Side-chain changes in a minibinder against a Paenibacillus intracellular proteinase inhibitor

The site on this target, an intracellular proteinase inhibitor from an unclassified Paenibacillus, poses a problem of mixed chemistry. Leucine-rich and other nonpolar stretches lie among acidic loops and scattered basic residues, so a binder must cover greasy surface while giving nearby charges a partner or leaving them in water. All structures and outcomes described here are computed, and none has been tested by experiment.

Target (possibly one domain of the protein): MTNMSSWILILVLLSLSEEEDKPSHYIASGGATVQQPFSINPEFVHIKLLMKNNSRHEVNVSLTHLDTSTVYFARTIAVGESLDWININEGFTQGMRTGDYLLQWSGGGYRVEGEVWGSAGSDPDTAPLSY

Starting binder, 86 residues: NNKNRYKESETGIGYRYDEKTDIVTLSFNGRVISEMPGEEALTALEKNLALLERIARRYPKLAAEDVKEQIEDLREIIEELRELLQ

Co-folded model of the target and the binder:
Amino acid sequence: MTNMSSWILILVLLSLSEEEDKPSHYIASGGATVQQPFSINPEFVHIKLLMKNNSRHEVNVSLTHLDTSTVYFARTIAVGESLDWININEGFTQGMRTGDYLLQWSGGGYRVEGEVWGSAGSDPDTAPLSY
Amino acid sequence: NNKNRYKESETGIGYRYDEKTDIVTLSFNGRVISEMPGEEALTALEKNLALLERIARRYPKLAAEDVKEQIEDLREIIEELRELLQ
Repeated sequence: MTNMSSWILILVLLSLSEEEDKPSHYIASGGATVQQPFSINPEFVHIKLLMKNNSRHEVNVSLTHLDTSTVYFARTIAVGESLDWININEGFTQGMRTGDYLLQWSGGGYRVEGEVWGSAGSDPDTAPLSY
Repeated sequence: NNKNRYKESETGIGYRYDEKTDIVTLSFNGRVISEMPGEEALTALEKNLALLERIARRYPKLAAEDVKEQIEDLREIIEELRELLQ
């Protein structure tokens, strides 16, 4: 039974760090908050995320490393817009901490509709994901 | 011996298996999210289940009832796919 604050974990089938530089595509759809856990493998610490807001309202996205509570970003994505987040371009040039992460979407009381594409690799790379 | 299958669970997780192509189509709330060979899909689902179970165990504040229901649905789908792919 859904409620206004229900959590929807990704069965999205996140396999972000399983094959070097292989893009994965996932849906972020549910209630007013959507949470997408994934892991960063020690072999592939350079990531790229492309987050698209398909909602009719602004969404907020944040990325948190669960064990340390480090917030890597907290951004707003306007209606019809996308956010490219590439750790190298954002100043994390040595790569991401390994372990479990949480990508969280918040619709500010409105239903979230979004998509995310992600990849992980062993080499620093600044090129945006193709979609 | 009809191995074609279609299912949508109560938590929104769904799949379709096409025996002729050996393609599993994964969906969420009726939207296709990926298509891949059956063994690849099974591997991906098993990894997601392990992640969800680890998150629920290590971060109990994140383990709401919705998460527990998703875990149960995912287990059922994985069991069904294992039988279909044998």

In the starting model, the binder's strand residues Phe28 and Ile33 rest against the target's Leu11, Leu13 and Ile27. Its first helix covers the target's Pro37 and Phe38 and brings arginines to the target's Asp67 and Asp100. Each mutant is made from the running best, initially this design, and compared with it. Changed residues always belong to the binder.

1. With arginine in place of Ile33, asparagine in place of Leu52 and aspartate in place of Leu62, predicted affinity decreases. Ile33 originally lies against the target's Leu13 and Ile27, Leu52 grazes its Pro37, and Leu62 meets its Leu66. The mutant cannot be placed reliably, so its contacts are unknown. Each change puts a polar or charged group beside nonpolar surface, which probably costs hydration without repaying it, but their effects cannot be separated.

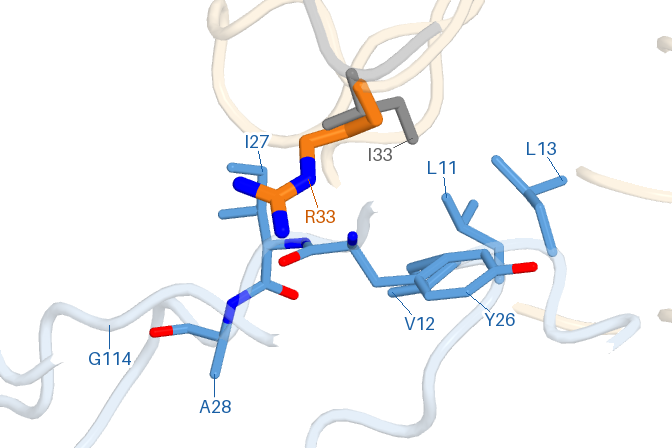
Arginine in place of Ile33, overlaid on the earlier pose near target Leu13, Tyr26 and Ile27, with the old side chain gray, the new one orange and target residues blue. The close-ups each come from a single predicted structure, whose polar contacts are dashed; the discussion ignores those that don't recur across predictions.

2. Tryptophan in place of Glu40, phenylalanine in place of Asp66 and leucine in place of Val67 make the modelled interaction much weaker. Beforehand, Glu40 and Asp66 only brush the target's Lys22 and Trp7, respectively, while Val67 sits against its Leu9. No dependable pose emerges afterward. Added bulk or the loss of acidic groups may be responsible.

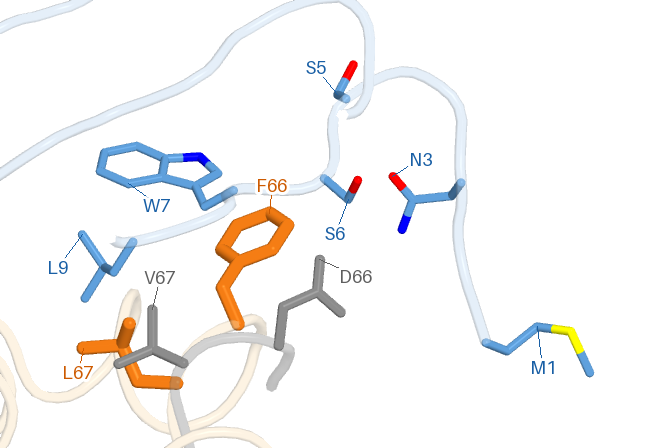
Phenylalanine in place of Asp66 and leucine in place of Val67, overlaid on the earlier pose near target Ser6, Trp7 and Leu9.

3. Isoleucine in place of Leu26 is predicted to be tolerated, with no real gain. This strand position makes glancing contact with the target's Leu13 before, and with its Leu11 and Leu13 after. Exchanging nonpolar isomers apparently matters little at so slight a contact, and the change is not kept.

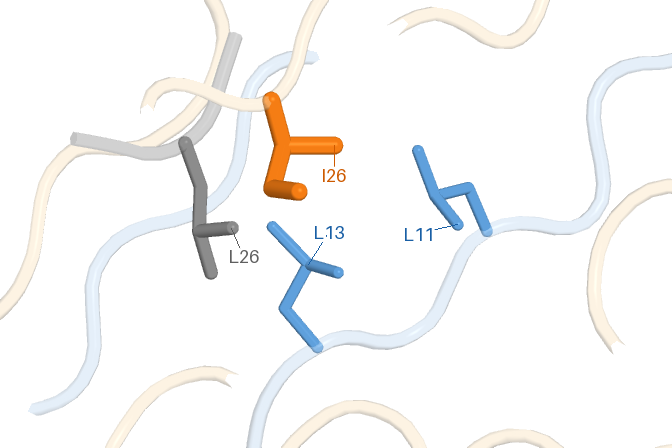
Isoleucine in place of Leu26, with target Leu11 and Leu13.

4. With serine in place of Asp66, predicted affinity is essentially unchanged. The aspartate, in the second helix, just reaches the target's Trp7, whereas serine settles against that residue and hydrogen bonds to the backbone of target Ile8. These added contacts bring no evident benefit, and the starting design remains the running best.

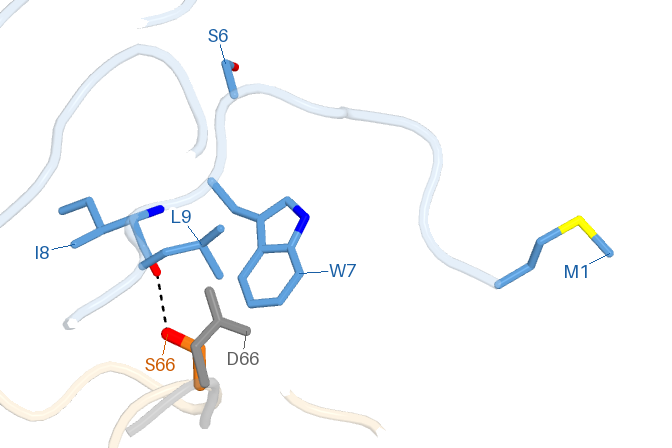
Serine in place of Asp66, with target Trp7, Ile8 and Leu9.

5. A mutant with alanine in place of Phe28, asparagine in place of Arg58 and alanine in place of Ile77 is inferior by the score. It removes the ring that covers the target's Leu11 and the charge that pairs with its Asp67 and Asp100. Ile77 has no lasting target contact, though it could support the binder's fold. The new pose is too uncertain to interpret, and any of these losses could contribute.

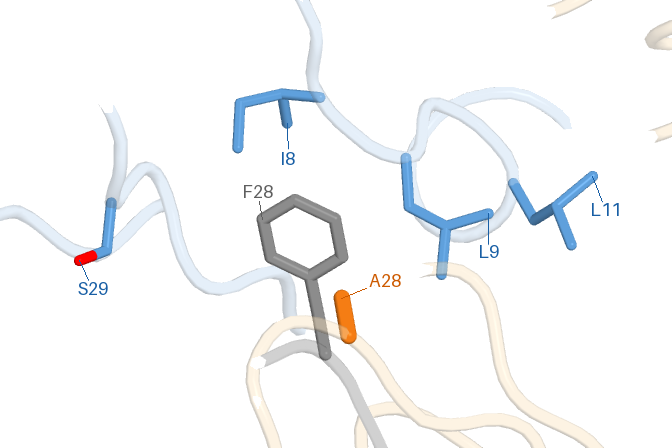
Alanine in place of Phe28, with target Leu9, Leu11 and Ser29.

6. Isoleucine in place of Leu45 is computed to be neutral. This first-helix position loses its contact with the target's Leu13, while the binder's Tyr59 gains a hydrogen bond to the backbone of target Asp67. Either the two offset each other or neither matters much. Leu45 is retained.

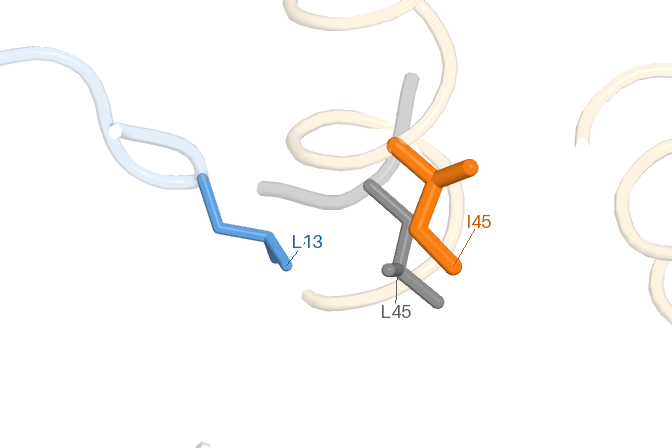
Isoleucine in place of Leu45, with target Leu13.

7. With histidine in place of Tyr59, the modelled interaction gets stronger. Both loop residues lie against the target's Leu66 and hydrogen bond to its Asp67, but histidine also fits closely against that aspartate. The binder shifts, bringing its Ile55 onto target Leu66. The smaller polar ring may allow closer seating at this partly nonpolar, partly acidic loop. This mutant becomes the running best.

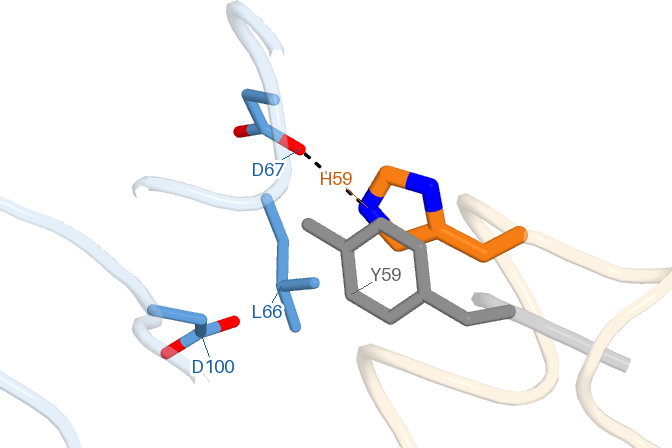
Histidine in place of Tyr59, with target Leu66, Asp67 and Asp100.

8. Serine in place of Arg54, alanine in place of Arg58 and glutamate in place of Asp66 are together predicted to be severely damaging. In the running best, Arg54 forms a salt bridge with the target's Asp100 and Arg58 with its Asp67, while Asp66 has no persistent contact. The mutant finds no trustworthy placement. Leaving the target's aspartates without their positive partners is the likeliest cause, although neither arginine is tested alone.

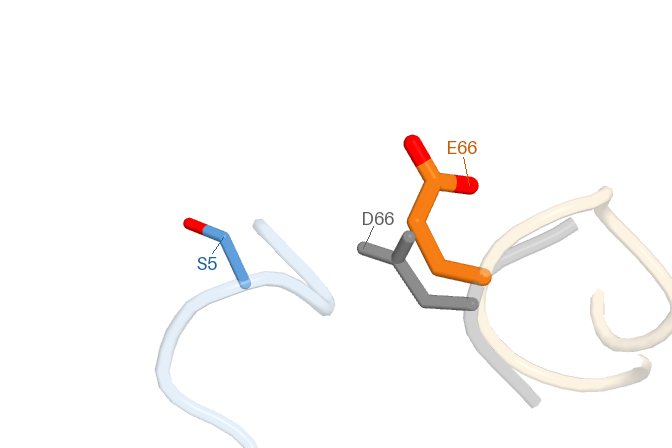
Glutamate in place of Asp66, overlaid on the earlier pose near target Ser5.

9. The combination of serine in place of Ala44, phenylalanine in place of Leu45 and proline in place of Leu62 is computed to be unfavorable. Ser44 turns a faint contact with the target's Tyr26 into a hydrogen bond, and Phe45 reaches target Leu13, which Leu45 does not steadily do in this pose. Position 62 stays clear of the target, but the binder's His59 loses its hydrogen bond to target Asp67. Proline may distort the loop carrying His59, outweighing the gains elsewhere.

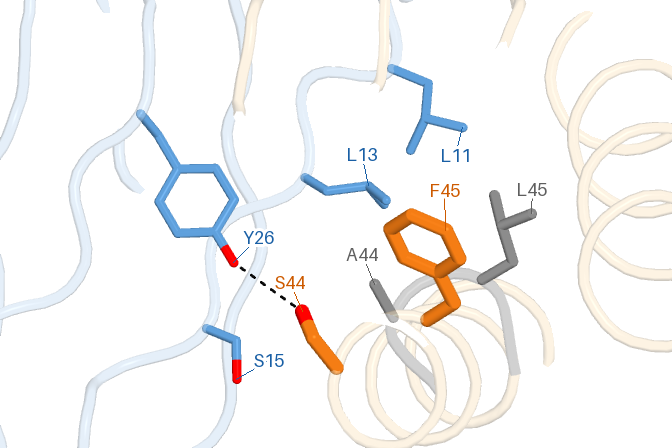
Serine in place of Ala44 and phenylalanine in place of Leu45, with target Leu13 and Tyr26.

10. Predicted affinity decreases with glutamine in place of Arg31, alanine in place of Ser34 and tyrosine in place of His59. Gln31 replaces a like-charge approach to the target's Arg111 with a hydrogen bond, but gives up the salt bridge to its Glu113. Ala34 loses the serine's hydrogen bond to the backbone of target His25 and its contact with target Tyr26. Tyr59 keeps the contacts with target Leu66 and Asp67, adding a bond to the latter's backbone, and the pose moves. The strand losses are plausible causes, as is the return to tyrosine, given mutant 7.

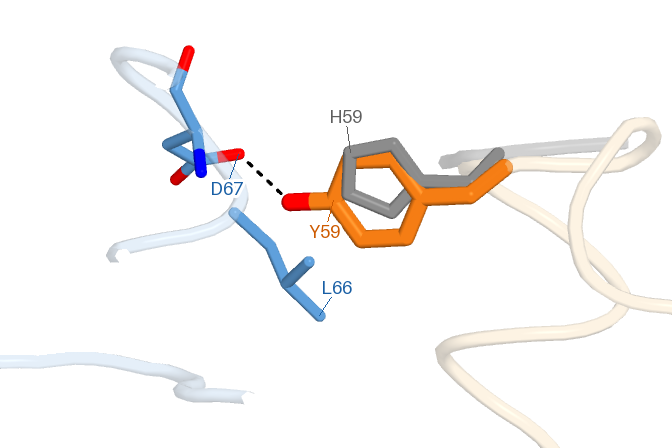
Tyrosine in place of His59, with target Leu66 and Asp67.

11. Lysine in place of Asn29, threonine in place of Leu51 and valine in place of Ile55 give a mutant that is superior by the score. Lys29 skims the target's Ile10 from a loop position that previously made no stable contact. Thr51 keeps the leucine's contacts with target Pro37 and Phe38 but not Asp100, and Val55 largely withdraws from target Leu66. Elsewhere, the binder's Ile33, Thr43 and Leu52 gain contact with the target's Ile27, Glu18 and Pro37, respectively. Smaller side chains may let the first helix settle more evenly, though no change is isolated. All three are carried forward.

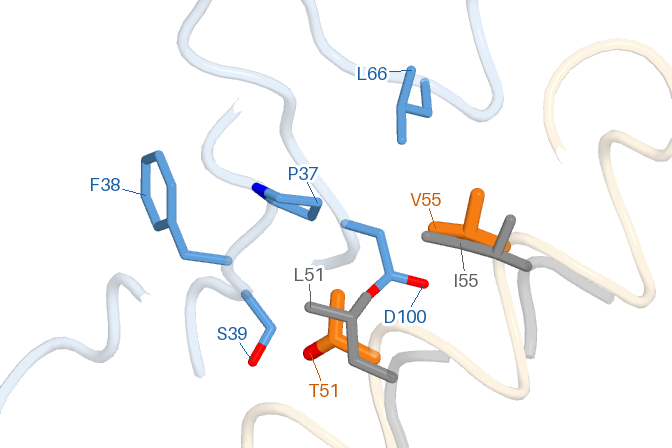
Threonine in place of Leu51 and valine in place of Ile55, with target Pro37, Phe38, Leu66 and Asp100.

12. Asparagine in place of Lys47 is predicted to be advantageous. The lysine lies along the target's Glu18, forms a salt bridge with it and hydrogen bonds to the backbone of target Leu16. Asparagine keeps only a hydrogen bond to Glu18, but the binder's Arg54 gains one to target Ser39, and His59 closes on target Asp67. A short polar side chain here seems to help the rest of the helix seat. The mutant becomes the running best.

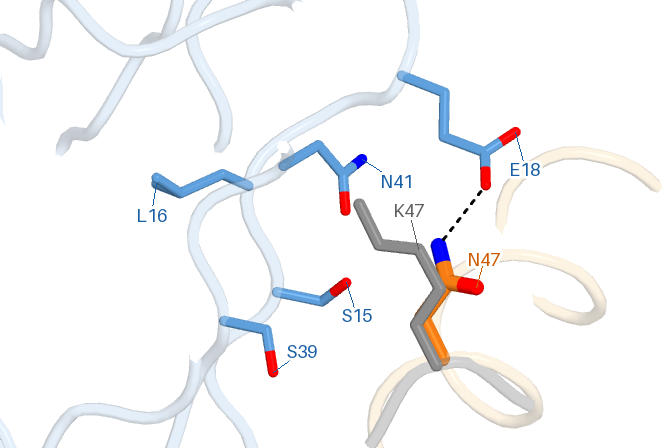
Asparagine in place of Lys47, with target Leu16, Glu18 and Ser39.

13. With methionine in place of Glu40, predicted affinity decreases sharply. Glu40, early in the first helix, now forms a salt bridge with the target's Lys22 despite lying near its Glu19. Methionine hardly reaches the lysine. The binder also loses the contact of Phe28 with target Val12 and those of Thr43 and Asn47 with target Glu18. The charge pair probably anchors this end of the helix, which would also fit the result with tryptophan in mutant 2.

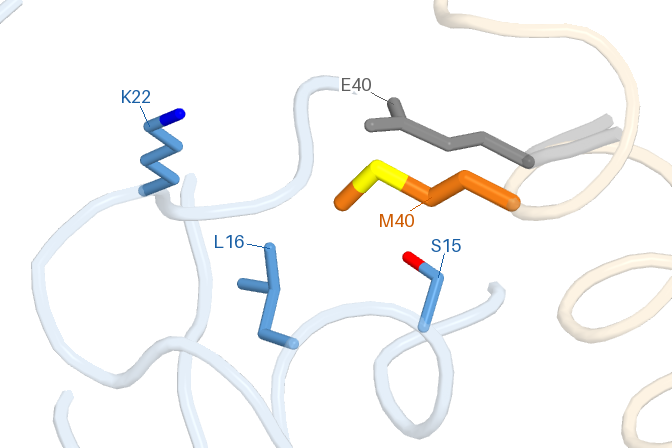
Methionine in place of Glu40, with target Ser15, Leu16 and Lys22.

14. Serine in place of Thr11, aspartate in place of Glu65 and alanine in place of Asp66 are jointly computed to be favorable. None of these positions, one in a loop and two in the second helix, touches the target consistently before or after, so the contacts do not explain the gain. All three changes enter the running best.

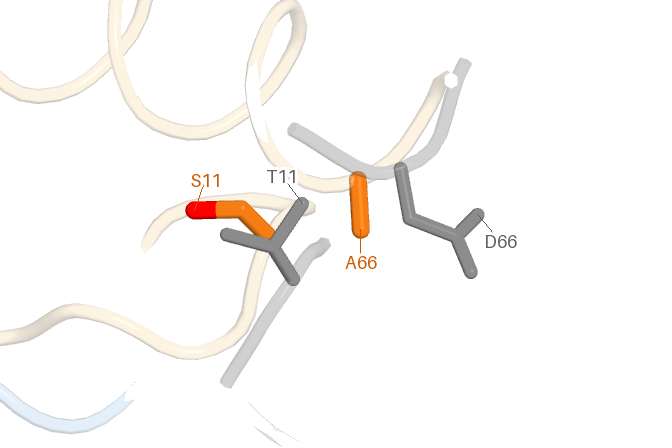
Alanine in place of Asp66 and serine in place of Thr11, with no target residue near enough to draw.

15. The modelled interaction gets far weaker with glutamate in place of Leu26, valine in place of Thr43 and isoleucine in place of Leu45. Both leucines lightly contact the target's Leu13, and Thr43 rests against its Glu18. The mutant's placement is unreliable. Since Ile45 is tolerated in mutant 6, albeit in an earlier background, suspicion falls on the charge introduced into a nonpolar region at position 26 or the hydroxyl removed beside target Glu18.

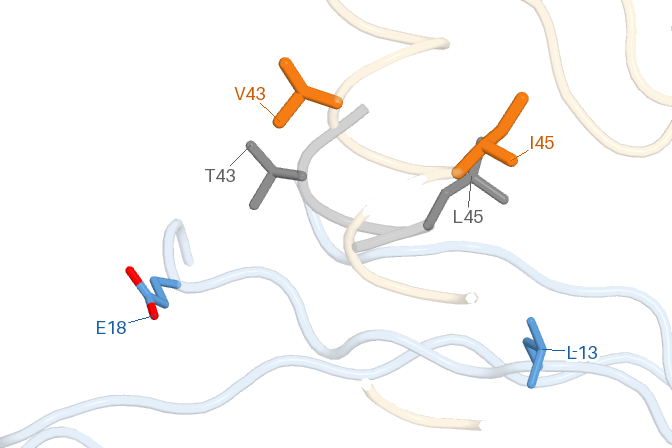
Valine in place of Thr43 and isoleucine in place of Leu45, with target Leu13 and Glu18.

16. Histidine in place of Lys29, tyrosine in place of Asn47 and leucine in place of Thr51 are predicted to be strongly damaging. His29 loses a marginal contact with the target's Ser6. Tyr47 abandons the hydrogen bond to target Glu18, instead lying against target Ser15 and Ser39 and bonding to the latter's backbone. Leu51 covers target Pro37, Phe38 and Asp100, as Thr51 does by this stage, but cannot reproduce its hydrogen bond to Ser39. The binder's Thr43 and Leu52 lose hold of target Glu18 and Pro37, suggesting that the bulkier residues displace the helix.

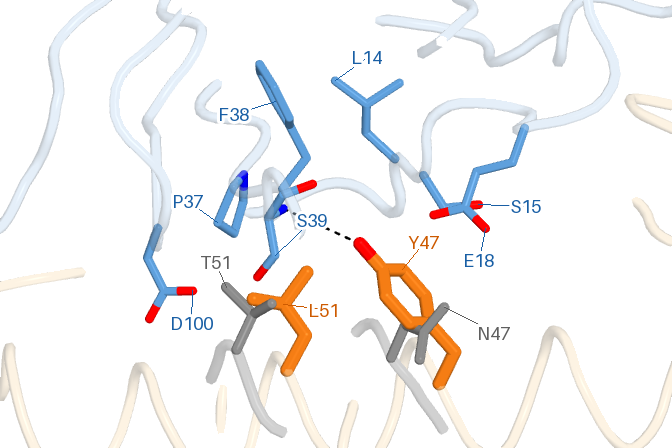
Leucine in place of Thr51 and tyrosine in place of Asn47, with target Glu18, Pro37, Phe38 and Ser39.

The best design overall is mutant 14, which differs from the start by Ser11, Lys29, Asn47, Thr51, Val55, His59, Asp65 and Ala66. It is far superior to the starting design by the score, and its interface is predicted with confidence.

Final binder: NNKNRYKESESGIGYRYDEKTDIVTLSFKGRVISEMPGEEALTALENNLATLERVARRHPKLAADAVKEQIEDLREIIEELRELLQ

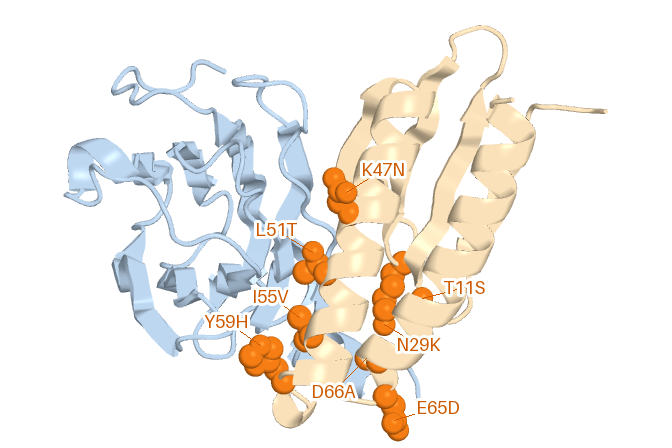
The whole final complex, with the target pale blue, the binder pale orange and side chains that differ from the start as orange spheres.

For this target, the predictions favor nonpolar cover flanked by matched charges. In the final model, the binder's Phe28, Ile33, Leu52, Leu62 and Val67 cover the target's Ile10, Val12 and Ile27, Pro37, Leu66 and Leu11, respectively. The best-supported charge is the binder's Glu40, opposite target Lys22. Binder Arg54 and Arg58, facing target Asp100 and Asp67, also appear worth keeping, as do Arg31 at target Glu113 and Ser34 at the backbone of target His25, though these are tested only in combination.

Between those anchors, the predictions favor compact polar side chains on the binder: asparagine at 47 for target Glu18, histidine at 59 for target Leu66 and Asp67 and, less certainly, threonine at 51 for target Pro37, Phe38 and Ser39. They disfavor a nonpolar residue at binder position 40, and mutants that place charges on the nonpolar strand positions, remove the helix arginines, put proline at 62 or enlarge 47 and 51 together. Extra local contacts alone do not ensure a predicted gain, and the favored changes at the interface tend to be those that let other binder residues meet the target as well.